# A nanobody against a BlaI/MecI/CopY family regulator

The surface covered by this nanobody belonged to a BlaI/MecI/CopY family transcriptional regulator from Bacteroidota, possibly a single domain of it. The patch combined charged and nonpolar side chains from helices with neighbouring loop residues and one strand position.

Target sequence: MKGLTAKEEEIMGFFWEKGPLFVKEMLAFYEEPRPHFNTLSTIVRGLEEKGFLAHKTYGNTYQYYAVVNRDDFSKGTLKKVISKYFNNSYLSAVSSLVKEEDISLDDLKQLIAEVEKGTK

Starting nanobody: QVQLQESGGGLVQAGGSLRLSCAASGSISGIVAEGWYRQAPGKQRELLASILLSGFIKYADSVKDRFTISRDNAKNTVYLQINSLKPEDTAVYYCNSKDIDEDDYLRDYWGQGTQVTVSS

Folding the sequences together gives this model.
Amino acid sequence: MKGLTAKEEEIMGFFWEKGPLFVKEMLAFYEEPRPHFNTLSTIVRGLEEKGFLAHKTYGNTYQYYAVVNRDDFSKGTLKKVISKYFNNSYLSAVSSLVKEEDISLDDLKQLIAEVEKGTK
Amino acid sequence: QVQLQESGGGLVQAGGSLRLSCAASGSISGIVAEGWYRQAPGKQRELLASILLSGFIKYADSVKDRFTISRDNAKNTVYLQINSLKPEDTAVYYCNSKDIDEDDYLRDYWGQGTQVTVSS
């Protein structure tokens, strides 16, 4: 899955939260100073070219929608981080978060219990 | 340019309901979002509900269980159904539209407001 710039992720976030959108509507999400319409339109077309968005035709314009949902994007991003910085060791990544207290031992025990419950 | 006309306000007893209407006229092809606000004496104007051109709807947490926004595109009219009214809902209610002009500038248009008074 291709990586996104920070601006591209921001824009995907609008689609994940709000559903299908016209590019002109997105101008209303910004306070001053707002990006130009052409800037947003170029990014949205780029995201479509990268396979993150598709469109439906409505008269003279397009309504775009996400084809890569937030969960799938998040999983792909996590896998890239683990591959690049943790040598494909998921346990090393989790251990690091436990050592930094980003994940508590109680949370980890609860997760293990839930996984064991759903095993079929 | 867009002209907005609210109607449907008035005096109502606590627990009652009103339906507010906002008719839009003029150069309405650039409207990308519509909404309802209110302003009580001595308070700042607050957003109650909004609807995007694409149909995405957002409510303020304080009213989401009691107020409903809807739109009739054939009549160019946006409605706010306001139920289970309380004395603290007493305010001037305004409709708003957000319009993108030919130069890609966002403009806000406001109605004159309609008074809602809720007696205890």

All structures and binding outcomes here were computed, and none was measured. Numbering is sequential along each chain, rather than following an antibody scheme. Every mutation was made in the binder, on the best design so far, called the baseline.

## K98A

Lys98 in CDR3 only grazed the target's Ala28. Computed against the baseline, K98A was negative for binding and was dropped. No reliable pose emerged. So slight a contact does not explain the loss; the lysine may have supported the loop.

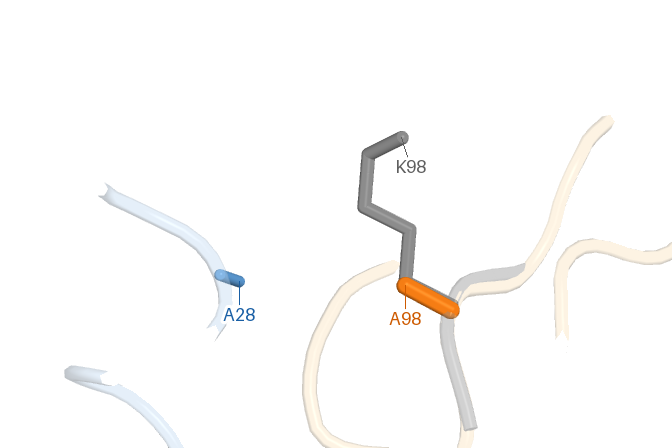
K98A overlaid on the baseline pose near Ala28, with the old side chain gray, the new one orange and target residues blue. Dashes in these pictures mark polar contacts in a single prediction; the text goes by what most predictions agree on, which may be fewer bonds.

## S29D, F56Y and D104Y

Ser29 in CDR1 had no steady contact, Phe56 in CDR2 lay against target Lys18, and Asp104 in CDR3 against target Phe37. The triple mutant was predicted to perform far better and became the baseline.

Tyr56 kept the Lys18 contact while packing against and hydrogen bonding to target Glu17. Tyr104 covered the target's Leu27 and Phe37, and Asp29 brushed its Lys24. An added hydroxyl beside a carboxylate and a ring against nonpolar residues both plausibly helped, but no mutation was isolated.

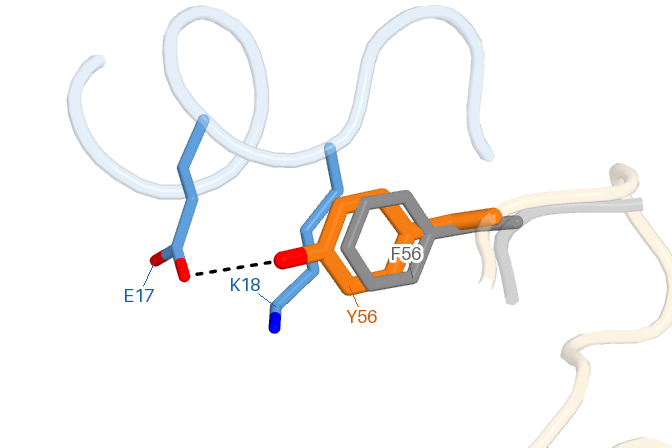
F56Y beside target Glu17 and Lys18.

## A33E and Y105E

Neither Ala33 in CDR1 nor Tyr105 in CDR3 touched the target consistently. With both replaced, predicted binding was enhanced, and the pair was carried forward. Glu33 just reached target Ala28, and Glu105 made no lasting contact, leaving the gain unexplained.

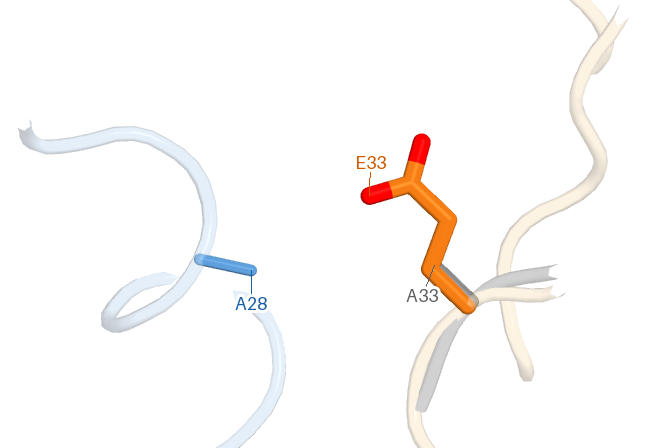
A33E near target Ala28.

## V32Y, Y56Q and Y104M

Val32 in CDR1 rested on target Lys24 and Glu25, Tyr56 engaged Glu17 and Lys18, and Tyr104 met Phe37. Carrying these mutations, the binder formed a far weaker predicted interaction and was discarded. It had no dependable pose. Crowding at position 32 or the loss of either ring could have been responsible.

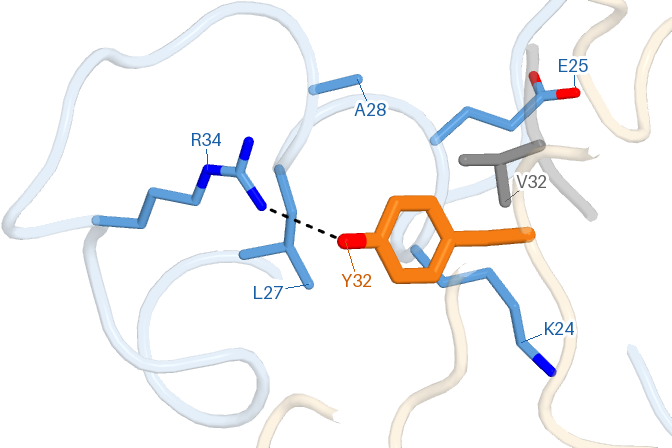
V32Y among target Lys24, Glu25, Leu27, Ala28 and Arg34.

## V32Q

Here Val32 alone was changed, over the target's Lys24 and Glu25. The mutation badly hurt predicted binding and was rejected.

Gln32 kept both contacts and hydrogen bonded to the Glu25 backbone, while the binder's Ile100 and Tyr104 gained contacts with Lys24. However, binder Ser54 lost its hydrogen bond to target Gln63. The longer, polar side chain probably disturbed a fit that suited compact valine, despite the added bonds.

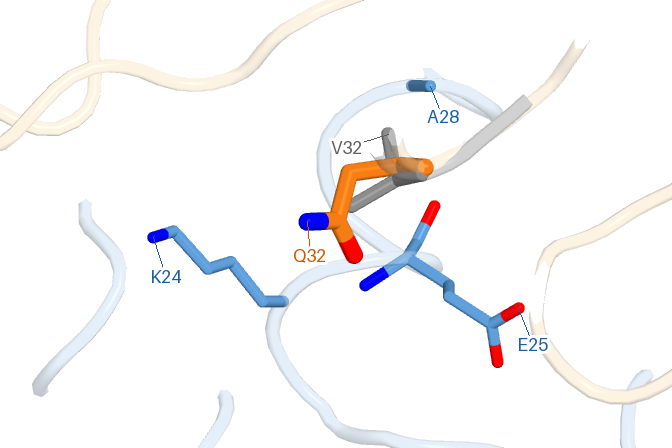
V32Q with target Lys24, Glu25 and Ala28.

## L53D, S54D and Y56F

In CDR2, Leu53 packed against target Phe22 and Glu25, its backbone bonding to Glu25. Ser54 hydrogen bonded to Glu25, Gln63 and the Pro20 backbone, and Tyr56 to Glu17. The computed result was strongly negative for binding, so the baseline stood. No credible pose was found. Two new carboxylates probably repelled Glu25, while phenylalanine lacked the hydroxyl for Glu17.

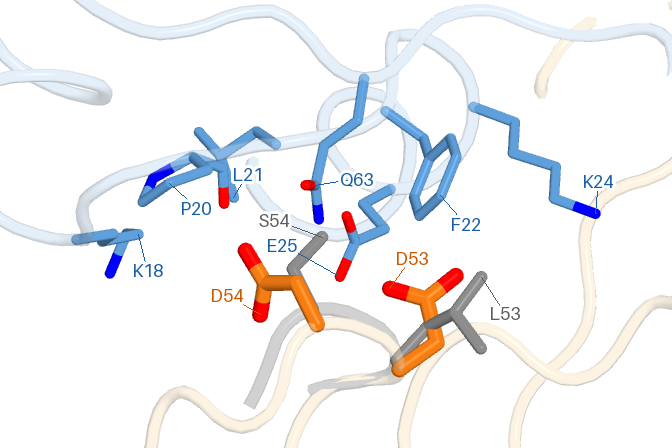
S54D and L53D overlaid on the baseline pose near target Pro20, Phe22, Glu25 and Gln63.

## L53V and I100S

Leu53 contacted target Phe22 and Glu25, and Ile100 in CDR3 lay across Lys24 and Leu27. This mutant was predicted to perform on par with the baseline and was not adopted.

Val53 lost Phe22 but retained its packing and backbone bond with Glu25. Ser100 scarcely reached Leu27, which binder Leu106 now contacted. The preserved bond and substitute packing may have cushioned the losses.

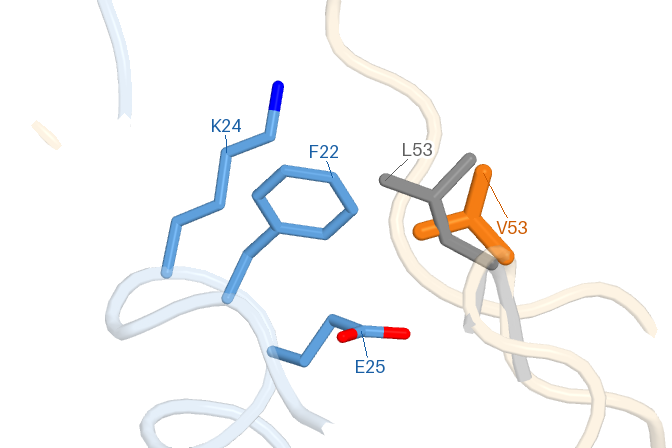
L53V beside target Phe22, Lys24 and Glu25.

## I100V

This mutation trimmed one carbon from Ile100, which rested on target Lys24 and Leu27. Predicted binding was enhanced, and the mutant became the baseline. Val100 kept both partners, so the contacts offer no clear explanation; the smaller branched side chain may have fitted with less strain.

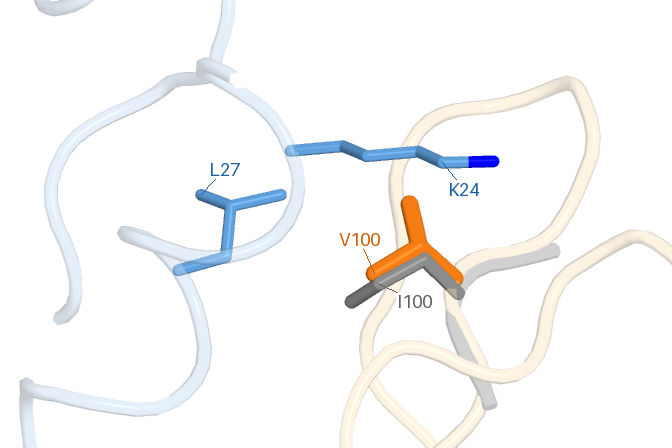
I100V against target Lys24 and Leu27.

## Y56H and V100L

Tyr56 engaged target Glu17 and Lys18, and Val100 touched Lys24 and Leu27. With both mutations, the modelled interaction was far weaker, and neither was kept. His56 retained only Lys18, whereas Leu100 held both partners. Losing Glu17 was a likely cost, though leucine's different shape may have contributed.

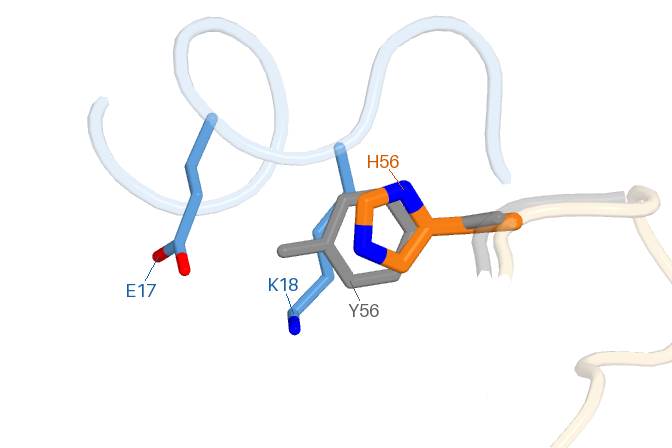
Y56H beside target Glu17 and Lys18.

## L52I

Leu52 in CDR2 packed against the target's Phe29. Its replacement neither helped nor hurt predicted binding, and leucine stayed. Ile52 made the same contact, suggesting that an equally large aliphatic side chain could serve.

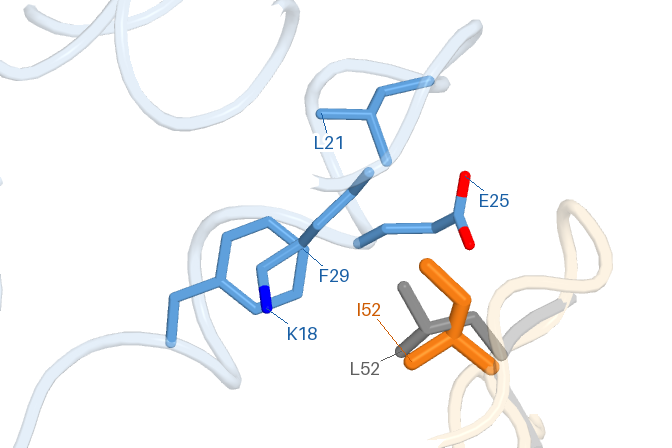
L52I among target Lys18, Leu21, Glu25 and Phe29.

## L52I and S54R

The same change beside target Phe29 was paired with mutation of Ser54, the partner of target Pro20, Glu25 and Gln63. The pair was computed to be strongly negative for binding and was discarded. No convincing pose remained. Because L52I alone was neutral, S54R was the likely cause: arginine, although opposite in charge to Glu25, was probably too large for serine's close hydrogen bonds.

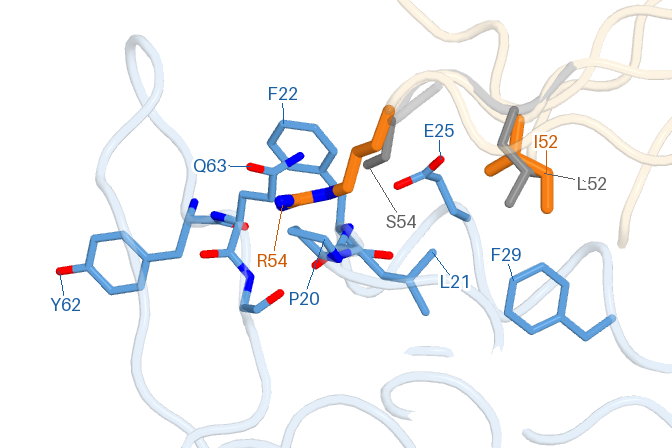
S54R and L52I overlaid on the baseline pose near target Pro20, Glu25, Phe29 and Gln63.

## L52T, K98F and Y104D

Leu52 met target Phe29, Lys98 grazed Ala28, and Tyr104 lay on Phe37. The mutant was predicted to perform worse than the baseline and was set aside.

Thr52 left Phe29 to hydrogen bond with Glu25, and Phe98 reached target Arg34. Asp104 contacted the target's His36 and Phe37 and bonded to the Phe37 and Asn38 backbone. Meanwhile, binder Val32 shifted from Glu25 to Leu27 and Ala28, Leu53 lost its Glu25 packing, and Tyr56 its Glu17 bond. The new contacts apparently did not repay those losses.

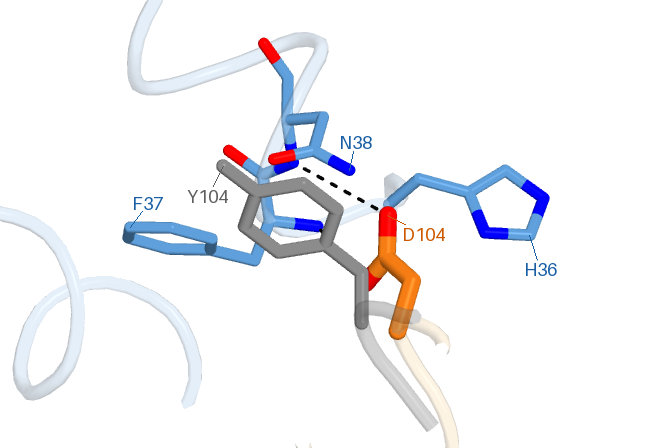
Y104D near target His36, Phe37 and Asn38, with the baseline overlaid on the mutant's pose.

## L52T and Y56K

Leu52 covered target Phe29, and Tyr56 spanned Glu17 and Lys18. Predicted binding was greatly diminished in this mutant, which was not retained. Its pose could not be placed reliably. Threonine offered less nonpolar surface, and lysine may have been repelled by Lys18, but the effects were not separated.

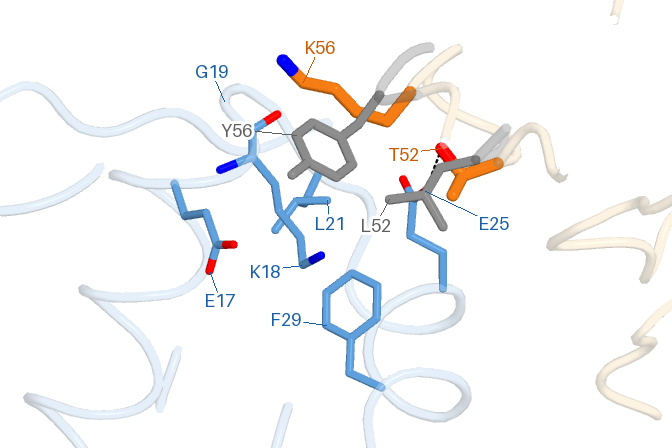
Y56K and L52T near target Glu17, Lys18, Glu25 and Phe29.

## L52T, I57L and Y104D

Leu52 and Tyr104 touched target Phe29 and Phe37, respectively; Ile57 in CDR2 had no steady partner. Carrying these mutations, the binder formed a far weaker predicted interaction, and the baseline remained.

Thr52 again turned to Glu25, Asp104 bonded to target His36 and Asn38, and Leu57 made no consistent contact. Tyr56 lost its Glu17 bond and Val100 its Leu27 packing, suggesting another unfavorable rearrangement.

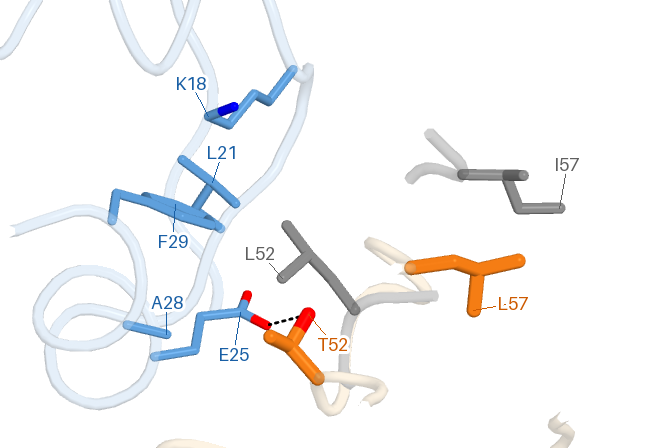
L52T and I57L near target Lys18, Leu21, Glu25 and Phe29.

## L52V

Leu52, against target Phe29, was shortened with no accompanying change. The mutation hurt predicted binding and was dropped. Val52 only skimmed Glu25 and Phe29. Given that isoleucine was tolerated, valine probably lacked the necessary reach.

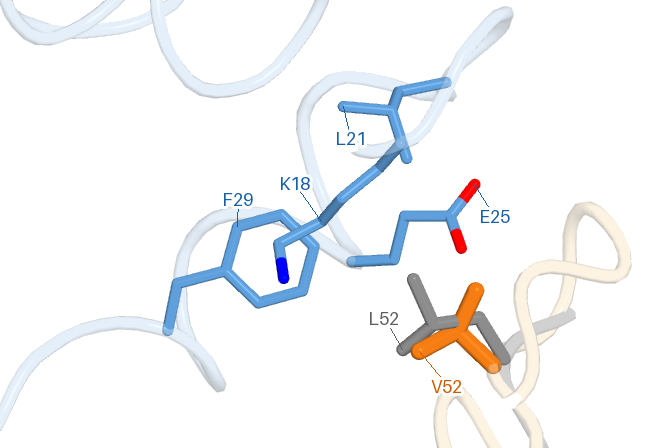
L52V among target Lys18, Leu21, Glu25 and Phe29.

## L53Y, Y56F and K98P

Leu53 lay on target Phe22 and Glu25, Tyr56 bonded to Glu17, and Lys98 brushed Ala28. Computed against the baseline, the combination was negative for binding and was rejected.

The pose shifted. Tyr53 kept Phe22 and the backbone bond, Phe56 retained only Lys18, and Pro98 grazed target Arg34. Binder Glu33 gained a salt bridge with Arg34, but Ser54 lost Gln63, Val100 lost Leu27, and Leu106 lost Ala28. These losses probably outweighed the gains.

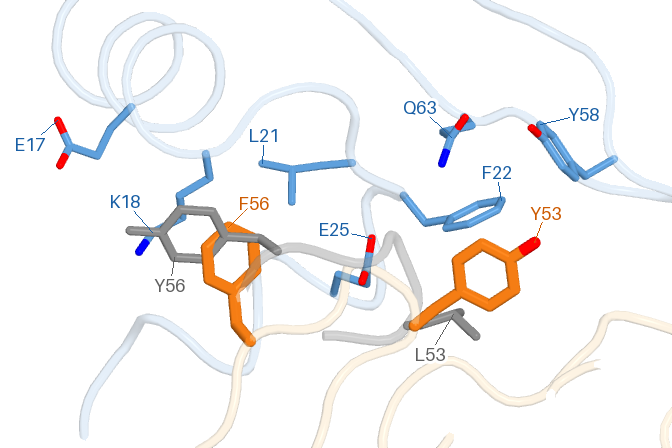
L53Y and Y56F near target Glu17, Lys18, Phe22 and Glu25.

## G30Q, L53W and Y56E

Gly30 in CDR1 lightly touched target Lys24, Leu53 met Phe22 and Glu25, and Tyr56 engaged Glu17 and Lys18. The mutant was predicted to perform far worse and was discarded. It yielded no trustworthy pose. Tryptophan's bulk, repulsion between Glu56 and target Glu17, or lost glycine flexibility could each have contributed.

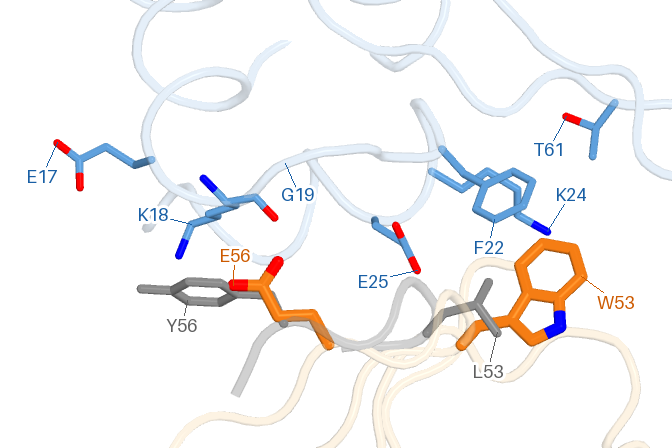
L53W and Y56E near target Glu17, Lys18, Phe22 and Glu25.

## L52T, K98G and Y104D

Leu52 contacted target Phe29, Lys98 just reached Ala28, and Tyr104 rested on Phe37. Predicted binding was greatly diminished, leaving the baseline unchanged.

Thr52 bonded to Glu25 and Asp104 to Asn38, while Gly98 had no steady contact and Tyr56 again lost Glu17. The otherwise identical Phe98 mutant had suffered less, suggesting that a substantial side chain there supported the loop or the interface.

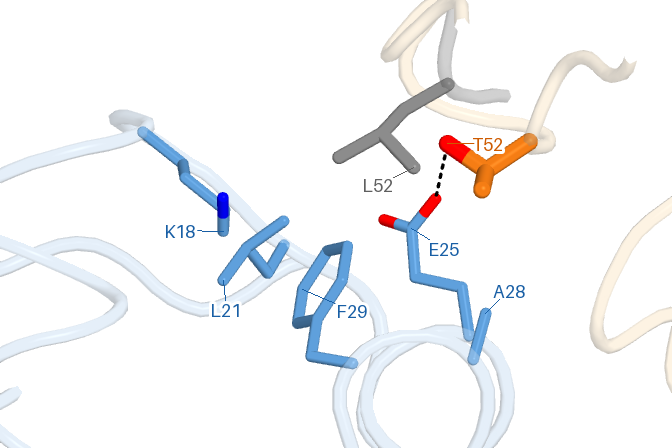
L52T among target Lys18, Leu21, Glu25, Ala28 and Phe29.

## What the predictions favor

The best design carried S29D, A33E, F56Y, I100V, D104Y and Y105E. Its predicted binding was far better than the starting nanobody's, with moderate confidence in the modelled interface.

Final sequence: QVQLQESGGGLVQAGGSLRLSCAASGSIDGIVEEGWYRQAPGKQRELLASILLSGYIKYADSVKDRFTISRDNAKNTVYLQINSLKPEDTAVYYCNSKDVDEDYELRDYWGQGTQVTVSS

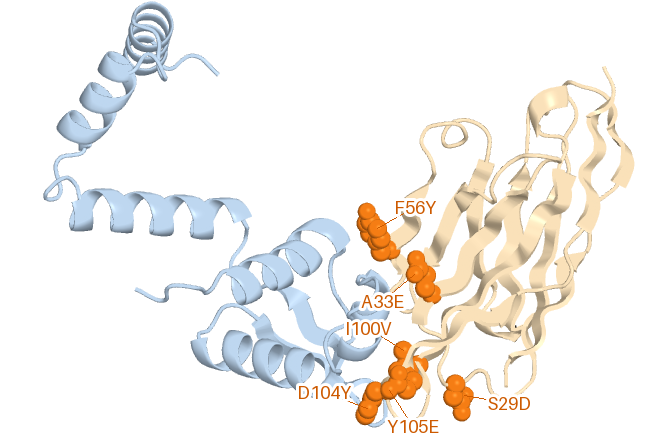
The final complex, with the target pale blue, the binder pale orange and side chains differing from the start as orange spheres.

The predictions favored a binder built around the target's Glu25, with compact Val32 against it, a backbone bond from position 53, and small, polar Ser54 linking it with Pro20 and Gln63. Position 52 suited leucine or isoleucine against target Phe29. In CDR3, valine was preferred to isoleucine at position 100, over target Lys24 and Leu27, while Leu106 covered Ala28 and Arg34. Tyrosines at 56, facing Glu17 and Lys18, and at 104, facing Phe37, were favored too, although neither was tested alone.

The models argued against a long polar residue at 32, a shortened one at 52, and alanine or glycine at 98. From combined mutations, they also discouraged bulk or charge at 54 and acids facing the target's glutamates. New hydrogen bonds were no advantage in the mutants that gave up established ones.